Target, a KTSC domain-containing protein from Sphingomonadales: MEPYRDWDNDSGVRAFEISEGQIDIQFKTGAVYRYTSSSVGSINFNQLVDLARAGEGLNSFINRVVRKLYSARLR

Starting antibody Fv, with its heavy chain (HC) and light chain (LC) each numbered sequentially: VH: QVKLVESGGGVVQPGRSLRLSCEASGFTNLKNGAHWVRQAPGKGLEWVAVILNDGSQIYYADSVKGRFTISRDNSKNTVFMQMDSLRAEDTAVYYCHRRRKIRGEIFSYWGQGTLVTVSS VL: DIQMTQSPSTLSASVGDRVTITCRASQSVSIFLAWYQQKAGKAPKLLIYKASNLASGVPSRFSGSGSETDFTLTISSLQPDDVATYYCQQYYSPSHTFGQGTKVEIK

Backbone model:
């Protein structure tokens, strides 16, 4: 997984892994959640990818918009 | 009240080294990202480097990779930049830059800058 | 690295004029664009972050718009205090590149 930059040092996200139509997000708790374009919709998926790459706002977006829309909990 | 103070600038010959320091006071989040940004005389701003968190994530501009090393000492709330193999094009005012989020608002803090002059 | 190109390089306008500065990225930076103001002999000051969010303490005559590759800073009514050089900066990639700057002057 690639480390989440967390420019503001205020996020519960540790790392992420992007692949075609999929993003896996590791939290500082150790939990890993999978989000897919089909599980969150394409607009929300693109936003997850952009925020993960930018290192800012990812945890807040997850909690506000896609909180329960993960396709799987991997850990 | 947040305050950033740069030090360590001076006049050196090409190929020599300098170490810059940036001491912060008034920050409550010691792991905030800290940036170096430089400005050559009469020129624009150029981002140089950043160190994030406890020093686990570091990024450099291509122009300084392999020559500059950023580091931090969180116990002193101080960020350093070791500048080796200095070149004439490294001549600039070097700014320390940090930001802080308070109640959802972004505050950007800059030091006064320290001048580095690299000339024969 | 993502290149940021500002236009114009220099702008001269009268007090009260609407001023527009543009910034174009060589590839998409989403909304992760900031605008800075720098007065002579001073450190830069943040005006806008996330393309359109006004930073704390910045007058409401400043606004930002755009996304992806094309961004605009607007001063709705130019004031003497706005004489400065303005820089855009992308922070989407780890290399936080700046535009070359736009110098704003009063006629």
């Amino acid at each position: 997984m690639e480390p989440y930059r967390d420019w503001d040092n205020d996020s519960g996200v540790r790392a992420f892994e992007i692949s075609e139509g999929q993003i896996d997000i590791q939290f500082k708790t150790g939990a890993v959640y999978r989000y897919t374009s089909s599980s969150v919709g394409s607009i929300n998926f693109n936003q997850l990818v952009d925020l993960a790459r930018a290192g800012e706002g990812l945890n807040s977006f997850i909690n506000r918009v896609v909180r329960k829309l993960y396709s799987a909990r991997l850990r | 009240q947040v305050k950033l103070v740069e030090s360590g600038g001076g006049v050196v010959q090409p190929g020599r080294s300098l170490r810059l320091s940036c001491e912060a006071s008034g920050f409550t989040n010691l792991k905030n990202g800290a940036h170096w940004v430089r400005q050559a005389p009469g020129k624009g701003l150029e981002w140089v480097a950043v160190i994030l968190n406890d020093g686990s994530q570091i990024y450099y501009a291509d122009s300084v990779k392999g020559r500059f090393t950023i580091s931090r000492d969180n116990s002193k709330n101080t960020v350093f930049m070791q500048m080796d193999s200095l070149r004439a094009e490294d001549t600039a005012v070097y700014y320390c830059h940090r930001r802080r989020k308070i109640r959802g608002e972004i505050f950007s803090y800059w030091g006064q800058g320290t001048l580095v002059t690299v000339s024969s | 690295d993502i290149q940021m190109t500002q236009s114009p390089s220099t702008l001269s306008a009268s007090v009260g004029d609407r001023v527009t500065i543009t910034c174009r990225a060589s590839q998409s930076v989403s909304i992760f664009l900031a605008w800075y103001q720098q007065k002579a002999g001073k450190a830069p000051k943040l005006l806008i972050y996330k393309a359109s969010n006004l930073a704390s303490g910045v007058p409401s005559r400043f606004s930002g718009s755009g996304s992806e590759t094309d961004f605009t800073l607007t001063i709705s009514s130019l004031q003497p205090d706005d004489v400065a050089t303005y820089y855009c900066q992308q922070y989407y990639s780890p290399s936080h590149t700046f535009g070359q700057g736009t110098k704003v002057e009063i006629k």

All structures and binding effects here are computed, not measured, and may be mistaken.

The first candidate combines HC Gly33Ser, HC Leu52Phe, LC Phe32Val and LC Tyr92Trp. HC Gly33 grazes target Trp7, and HC Leu52 rests on Arg5 and Trp7. LC Phe32 covers target Leu51, Ala54 and Glu56, while LC Tyr92 hydrogen-bonds to Asp50, lies against Asp50, Arg53 and Ala54, and binds Arg5 through its backbone. Computed against the parent sequence, the set is negative for binding. It yields no reliable pose, so the cause is unclear, though valine would cover less surface than the ring it replaces.

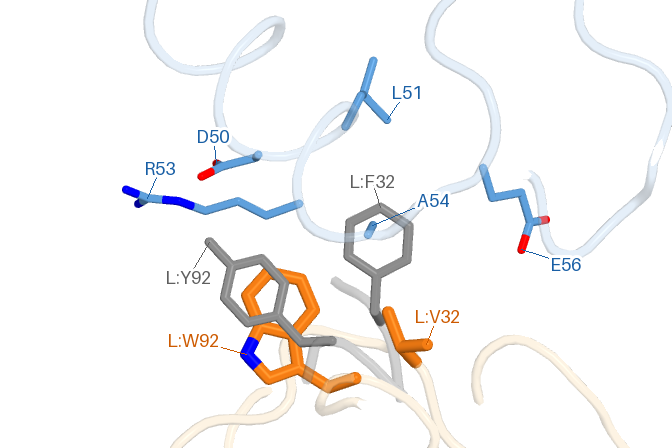
LC Tyr92Trp and LC Phe32Val beside Asp50, Leu51, Arg53, Ala54 and Glu56, with old side chains gray, new ones orange and target residues blue. The close-ups each come from a single predicted structure, whose polar contacts are dashed; the text counts only contacts that most of the models share.

Next come HC Asn29Tyr, HC Leu52Ile and LC His96Ala. HC Asn29 makes no lasting contact, HC Leu52 meets target Arg5 and Trp7, and LC His96 also touches Trp7. This variant has lower predicted affinity than the parent sequence. Its placement is uncertain, but alanine may be too small to support the target's indole ring.

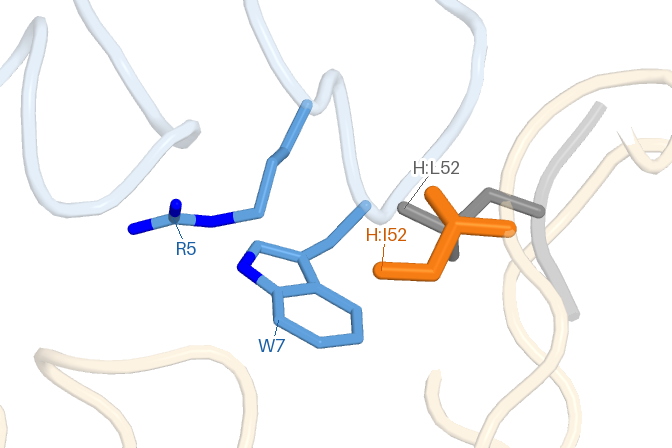
HC Leu52Ile beside target Arg5 and Trp7.

Another candidate carries HC Gly33Ala, LC Tyr92Phe and LC Pro94Lys. HC Gly33 only brushes target Trp7, LC Tyr92 hydrogen-bonds to Asp50 and Arg5, and LC Pro94 leans on Arg5. These edits are expected to strengthen the complex, and they enter the parent sequence. HC Ala33 now presses on Trp7 and forms a backbone-to-backbone hydrogen bond with it, although HC His35 loses contact. LC Phe92 gives up the bond to Asp50 but still covers Asp50 and Ala54, and LC Lys94 stays on Arg5. A snugger seat for Trp7 is plausible, but no edit is isolated.

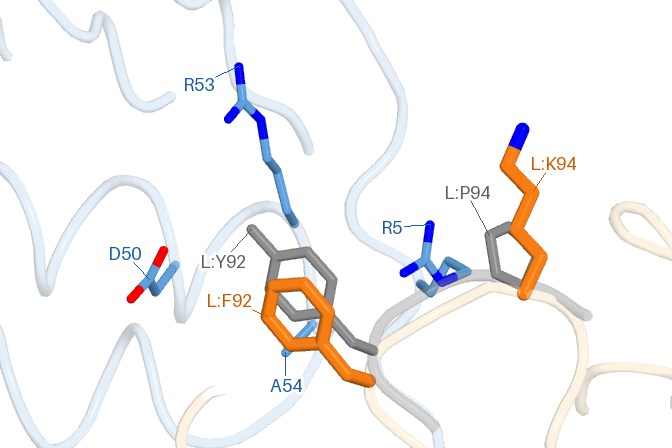
LC Tyr92Phe and LC Pro94Lys beside target Arg5, Asp50, Arg53 and Ala54.

HC Lys31Tyr, HC Asn32His and LC Phe92Leu follow. HC Lys31 skims target Asn9, HC Asn32 lies against Asp8, and LC Phe92 covers Asp50 and Ala54. As a result of these edits, predicted affinity decreases sharply. No dependable complex emerges to show whether the new rings in CDR-H1 or the lost ring in CDR-L3 matter more.

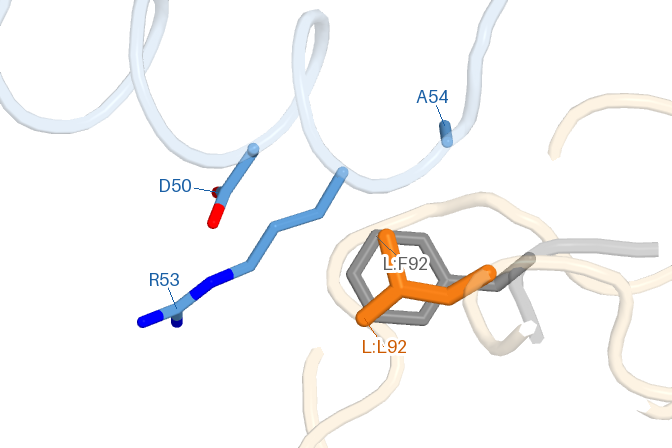
LC Phe92Leu beside target Asp50, Arg53 and Ala54.

HC Asn29Ser and HC Lys31Gly are paired with the reversions LC Phe92Tyr and LC Lys94Pro. The old HC residues make little contact, while LC Phe92 and LC Lys94 both engage target Arg5. The modelled outcome for engagement of the target is a loss, with no trustworthy pose. HC Ala33 is still present, so it does not secure the earlier gain in this combination.

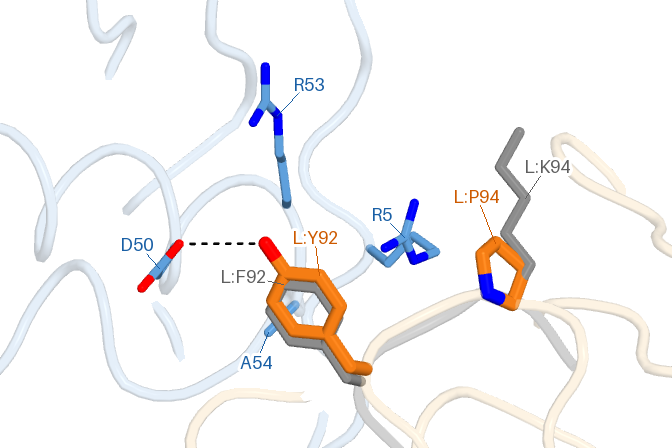
LC Phe92Tyr and LC Lys94Pro beside target Arg5, Asp50, Arg53 and Ala54.

Consider HC Leu52Ile, HC Tyr59Met and LC Phe32Gln. Both old HC residues lie against target Arg5 and Trp7, and LC Phe32 spans Leu51, Ala54 and Glu56. The combination is predicted to hurt binding badly, and its pose is unresolved. It removes an aromatic ring from each chain, and polar glutamine is probably a poor partner for the target's leucine and alanine.

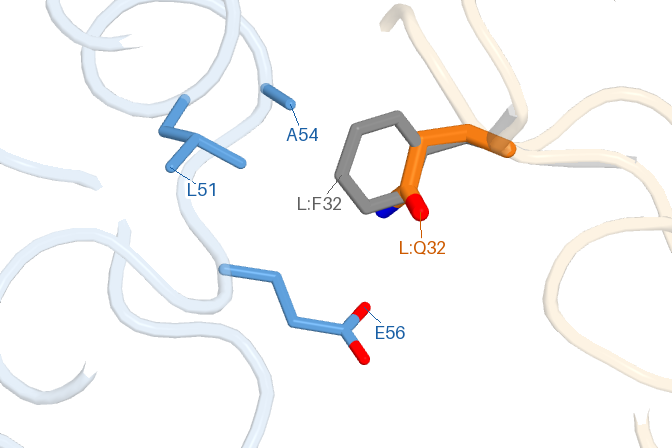
LC Phe32Gln, laid onto the parent sequence's pose, beside target Leu51, Ala54 and Glu56.

The next candidate has HC Lys31Thr, LC Phe92Val, LC Ser93Val and LC His96Val. HC Lys31 grazes target Asn9, LC Phe92 covers Asp50 and Ala54, LC Ser93 brushes Arg5 and Trp7, and LC His96 rests on Trp7. Compared with the parent sequence, the computed effect on binding is negative. New hydrogen bonds link HC Thr31 to Asn9, LC Ser30 to Asp50 and the LC Val93 backbone to Arg5. However, LC Val92 leaves Asp50 and LC Val96 hardly reaches Trp7, so the lost packing may outweigh those bonds.

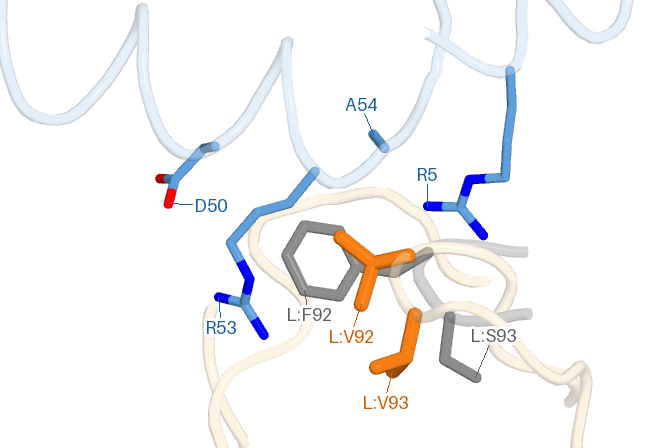
LC Phe92Val and LC Ser93Val beside target Arg5, Asp50, Arg53 and Ala54.

LC Ser30Lys, LC Tyr91Trp and LC Phe92Ser come together. LC Ser30 lightly touches target Asp50, LC Tyr91 skims Trp7, Ala54 and Glu56, and LC Phe92 holds Arg5, Asp50 and Ala54. The variant's predicted affinity is lower. LC Lys30 forms a salt bridge with Asp50, and LC Trp91 and LC Tyr49 hydrogen-bond to Glu56. Yet LC Ser92 retains only glancing contacts, and LC Phe32 slips off Glu56. Polar gains, which must compete with water, apparently fail to replace the aromatic contacts.

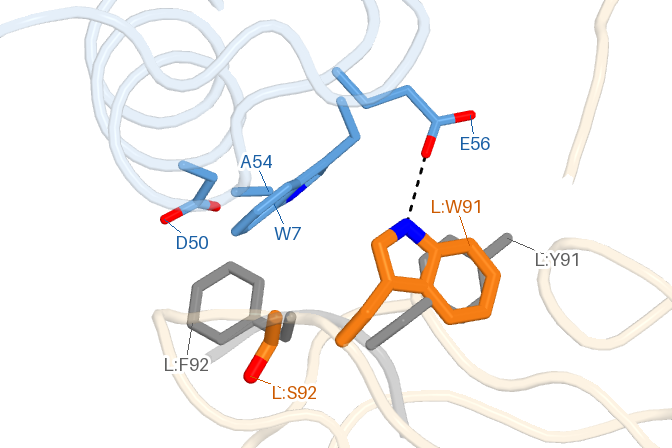
LC Phe92Ser and LC Tyr91Trp beside target Trp7, Asp50, Ala54 and Glu56.

LC Tyr91Thr stands alone, replacing a CDR-L3 ring that only brushes target Trp7, Ala54 and Glu56. The edit is expected to strengthen the complex and joins the parent sequence. Threonine still grazes Trp7 and Ala54 but no longer reaches Glu56. No new contact explains the gain; perhaps a smaller side chain lets its neighbors settle against the target.

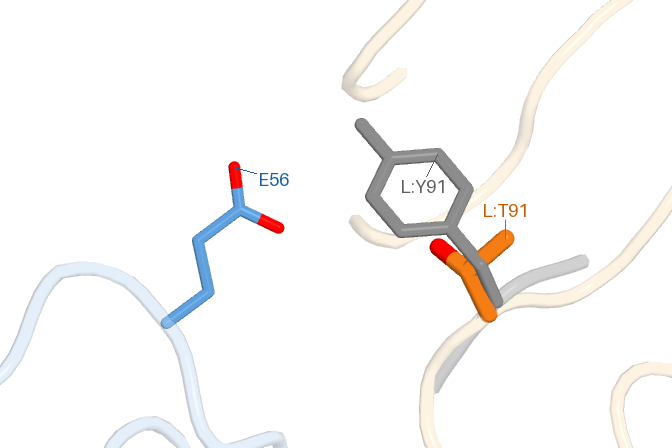
LC Tyr91Thr beside target Glu56.

The following candidate makes HC Lys31Leu, HC Leu52Ile and LC Lys94Pro. HC Lys31 is marginally in touch with target Asn9, HC Leu52 contacts Arg5 and Trp7, and LC Lys94 lies along Arg5. With these edits, predicted affinity decreases. HC Leu31 settles against Asn9 and the other new residues keep the same partners, so the contacts do not explain the drop. Removing two lysines may reduce attraction to this acidic surface.

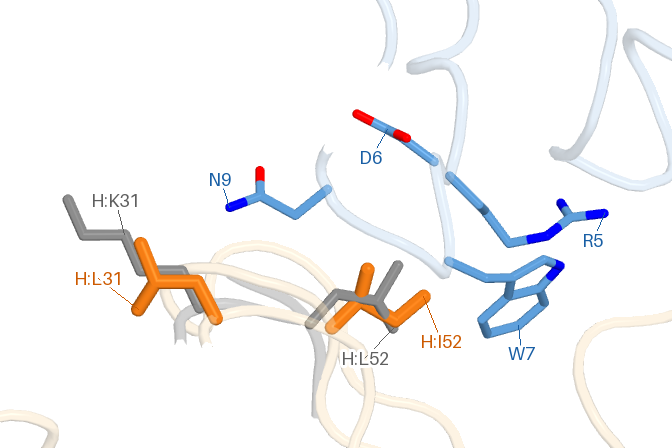
HC Leu52Ile and HC Lys31Leu beside target Arg5, Asp6, Trp7 and Asn9.

Next are HC Ala33Lys, HC Leu52Val, HC Asn53Asp and LC Phe92Arg. HC Ala33 and HC Leu52 flank target Trp7, HC Asn53 meets Asn9, and LC Phe92 covers Asp50, Arg53 and Ala54. The computed outcome is a large loss of engagement, without a credible pose. Lysine could crowd Trp7, aspartate would sit near the target's acidic loop, and arginine would face the like-charged Arg53, but these explanations cannot be separated.

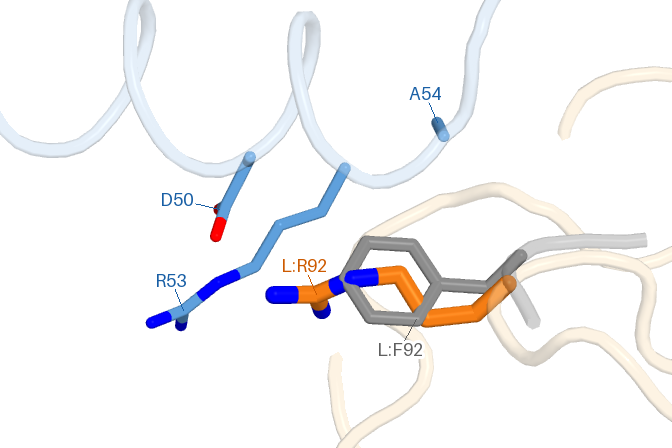
LC Phe92Arg, laid onto the parent sequence's pose, beside target Asp50, Arg53 and Ala54.

Take LC Ser93Thr, a single edit to a residue that just skims target Arg5 and Trp7. It is predicted to hurt binding greatly. Threonine makes the same faint contacts and LC Ser30 gains a hydrogen bond to Asp50, but HC Gln57 loses its packing against Pro3 and Arg5. The contacts hardly account for so large an effect. Branching next to the backbone may disturb CDR-L3 and shift the target.

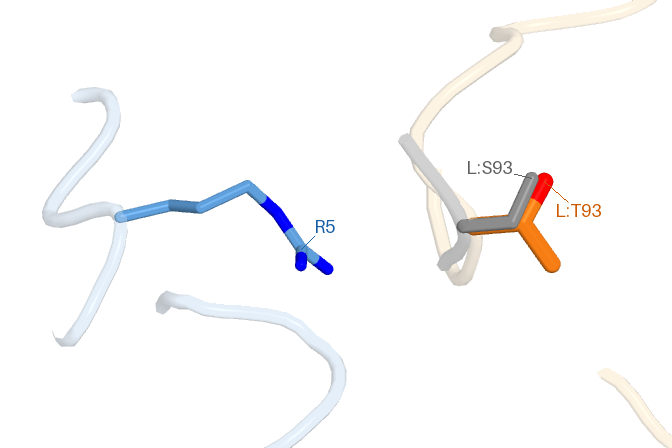
LC Ser93Thr beside target Arg5.

HC Lys31Met, HC Arg99Lys, LC Phe32Leu and the reversion LC Thr91Tyr make up another candidate. HC Arg99 forms salt bridges with target Asp8 and Glu56, LC Phe32 covers Leu51, Ala54 and Glu56, and HC Lys31 and LC Thr91 touch the target only lightly. Computed against the parent sequence, the set is strongly negative for binding, and no pose is convincing. It undoes a favorable edit, and lysine may not span both acids as arginine's broad guanidinium group does.

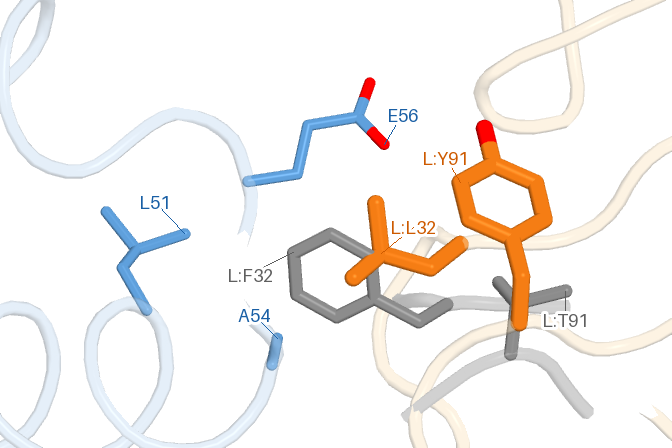
LC Phe32Leu and LC Thr91Tyr beside target Leu51, Ala54 and Glu56.

LC Ser30Tyr, LC Phe32Tyr and LC Ser93Phe are tried together. LC Ser30 sits against target Asp50, LC Phe32 against Leu51, Ala54 and Glu56, and LC Ser93 near Arg5 and Trp7. Predicted affinity for this variant is much lower. LC Tyr30 hydrogen-bonds to Asp50, but LC Tyr32 loses Leu51 and LC Phe93 adds bulk without closer contact. The extra hydroxyl at LC position 32 may suit that nonpolar spot poorly.

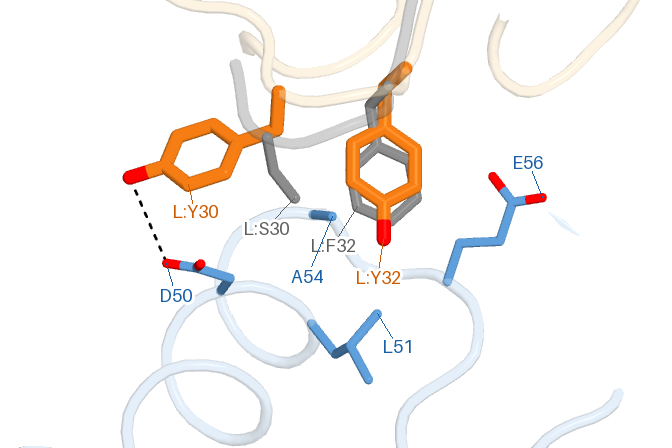
LC Phe32Tyr and LC Ser30Tyr beside target Asp50, Leu51, Ala54 and Glu56.

Then come HC Val50Trp, LC Phe92Trp and LC His96Leu. HC Val50 and LC His96 both touch target Trp7, while LC Phe92 lies over Asp50, Arg53 and Ala54. The edits are expected to weaken the complex. HC Trp50 reaches Arg5 as well as Trp7, and LC Leu96 keeps Trp7. However, LC Trp92 loses Ala54, HC Tyr59 loses Arg5 and LC Ser30 loses Asp50, suggesting that the larger rings displace existing contacts.

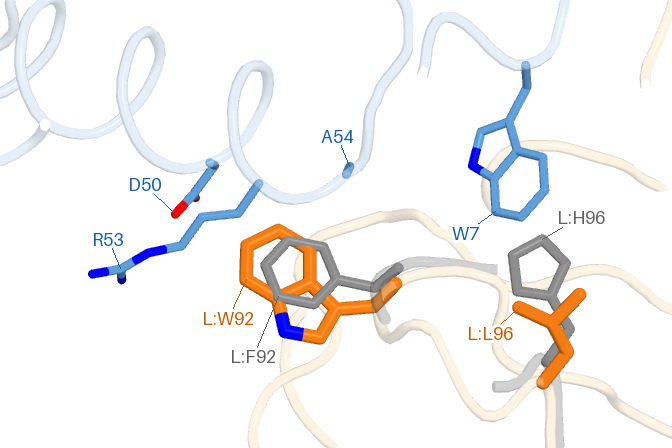
LC Phe92Trp and LC His96Leu beside target Trp7, Asp50, Arg53 and Ala54.

A further candidate joins HC Leu52Ile, LC Ser30Asn, LC Ser93Asp and LC His96Ile. HC Leu52 contacts target Arg5 and Trp7, LC Ser30 touches Asp50, LC Ser93 grazes Arg5 and Trp7, and LC His96 meets Trp7. Predicted affinity increases as a result, and this becomes the parent sequence. LC Asn30 hydrogen-bonds to Gln47 and Asp50, the LC Asp93 backbone bonds to Arg5, and LC Lys94 gains a salt bridge with Glu2. Both isoleucines lie against Trp7. Since HC Leu52Ile also appears in losing candidates, the LC edits are the likelier source, perhaps by adding polar bonds while preserving packing.

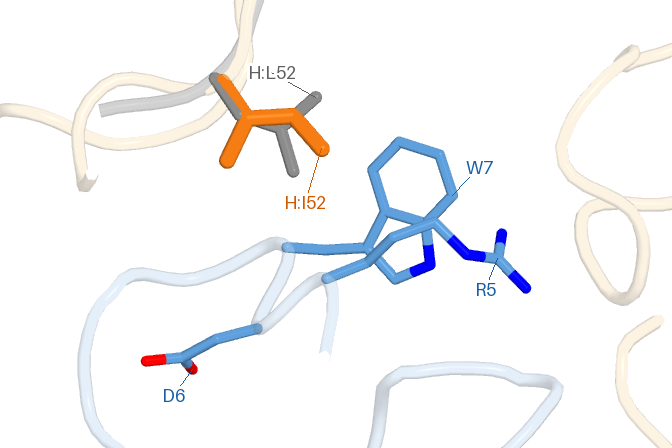
HC Leu52Ile beside target Arg5, Asp6 and Trp7.

HC Asn29Ser, HC Leu30Asn and HC Glu105Arg alter CDR-H1 and CDR-H3 residues with no persistent target contact. The modelled outcome is improved engagement, and the edits pass into the parent sequence. The new residues also stay clear of the target. Elsewhere, HC Gln57 gains hydrogen bonds to Trp7 and the Arg5 backbone, HC Tyr59 moves from Arg5 to Trp7, and HC Ile52 releases Arg5. The effect is presumably indirect, through loop shape or a more positive charge near an acidic target surface.

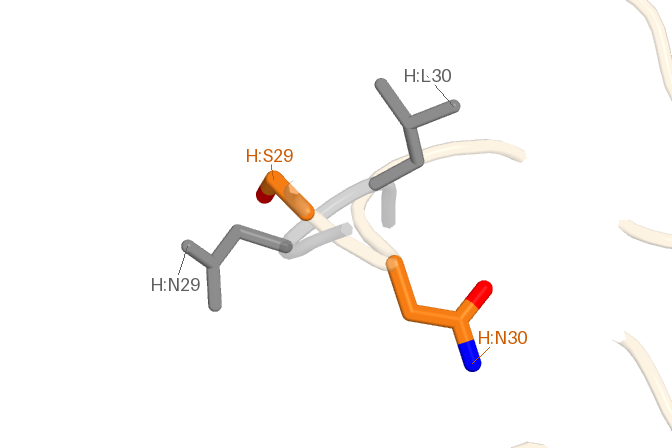
HC Asn29Ser and HC Leu30Asn, with no target residue near enough to draw.

Now consider HC Tyr59Asn, LC Asp93Glu and LC Ile96Val. HC Tyr59 and LC Ile96 press on target Trp7, while LC Asp93 now only skims Arg5. The set is predicted to hurt binding severely. HC Asn59 and LC Val96 lose touch with the target, and LC Glu93 makes only faint contacts. HC Gln57 loses its bonds to Arg5 and Trp7, and LC Thr91 its backbone bond to Arg5, although HC Asn53 gains one to Asn9. Shortening side chains around Trp7 probably loosens the surrounding network.

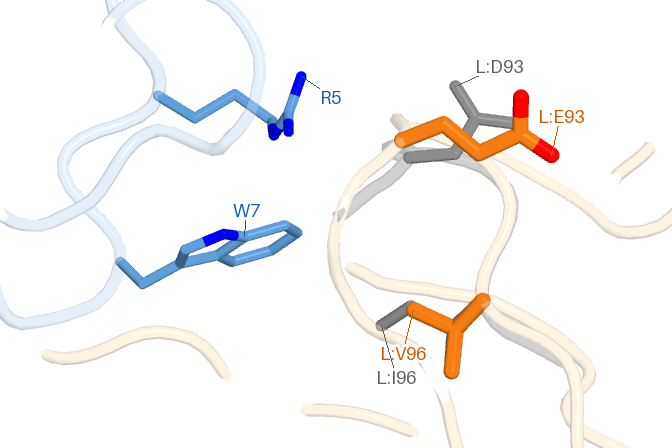
LC Asp93Glu and LC Ile96Val beside target Arg5 and Trp7.

The best design overall carries HC Asn29Ser, Leu30Asn, Gly33Ala, Leu52Ile and Glu105Arg, with LC Ser30Asn, Tyr91Thr, Tyr92Phe, Ser93Asp, Pro94Lys and His96Ile. It is predicted to bind far better than the start, and its interface is modelled with confidence.

Its sequence is: VH: QVKLVESGGGVVQPGRSLRLSCEASGFTSNKNAAHWVRQAPGKGLEWVAVIINDGSQIYYADSVKGRFTISRDNSKNTVFMQMDSLRAEDTAVYYCHRRRKIRGRIFSYWGQGTLVTVSS VL: DIQMTQSPSTLSASVGDRVTITCRASQSVNIFLAWYQQKAGKAPKLLIYKASNLASGVPSRFSGSGSETDFTLTISSLQPDDVATYYCQQTFDKSITFGQGTKVEIK

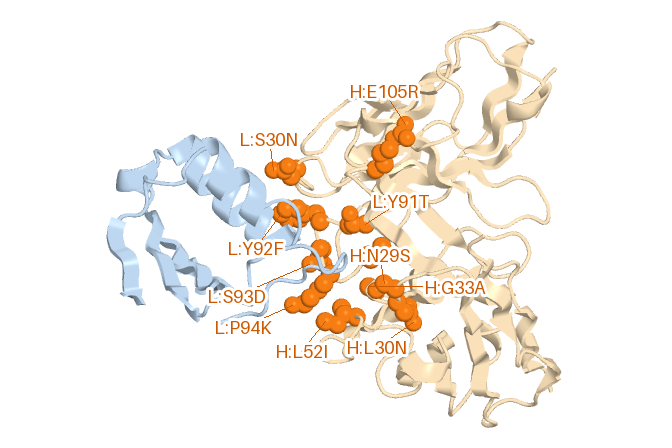
The whole final complex, with the target pale blue, the binder pale orange and side chains that differ from the start as orange spheres.

The predictions favor, above all, a close enclosure for target Trp7, built from HC Ala33, His35, Val50, Ile52 and Tyr59 with LC Lys94 and Ile96. That means a small residue at HC 33, medium aliphatic ones at HC 50, HC 52 and LC 96, and a ring at HC 59. HC Gln57 and the backbones of LC Thr91 and Phe92 hydrogen-bond to the adjoining target strand around Arg5. Target Asp8, Asp10 and Glu56 are met by positive charge from HC Arg99 and Lys101. On the target's helix, the models favor phenylalanines at LC 32 and 92 over Leu51, Ala54 and Asp50, with an amide at LC 30 for Gln47 and Asp50. LC Glu68 remains close to the like-charged Asp50, a possible repulsion left untested.

The single edits argue most directly for threonine over tyrosine at LC 91 and against threonine at LC 93. The other lessons come from grouped edits and are less certain. There, the predictions disfavor replacing either LC phenylalanine, shrinking or overfilling the Trp7 enclosure, and trading packing for extra hydrogen bonds or salt bridges.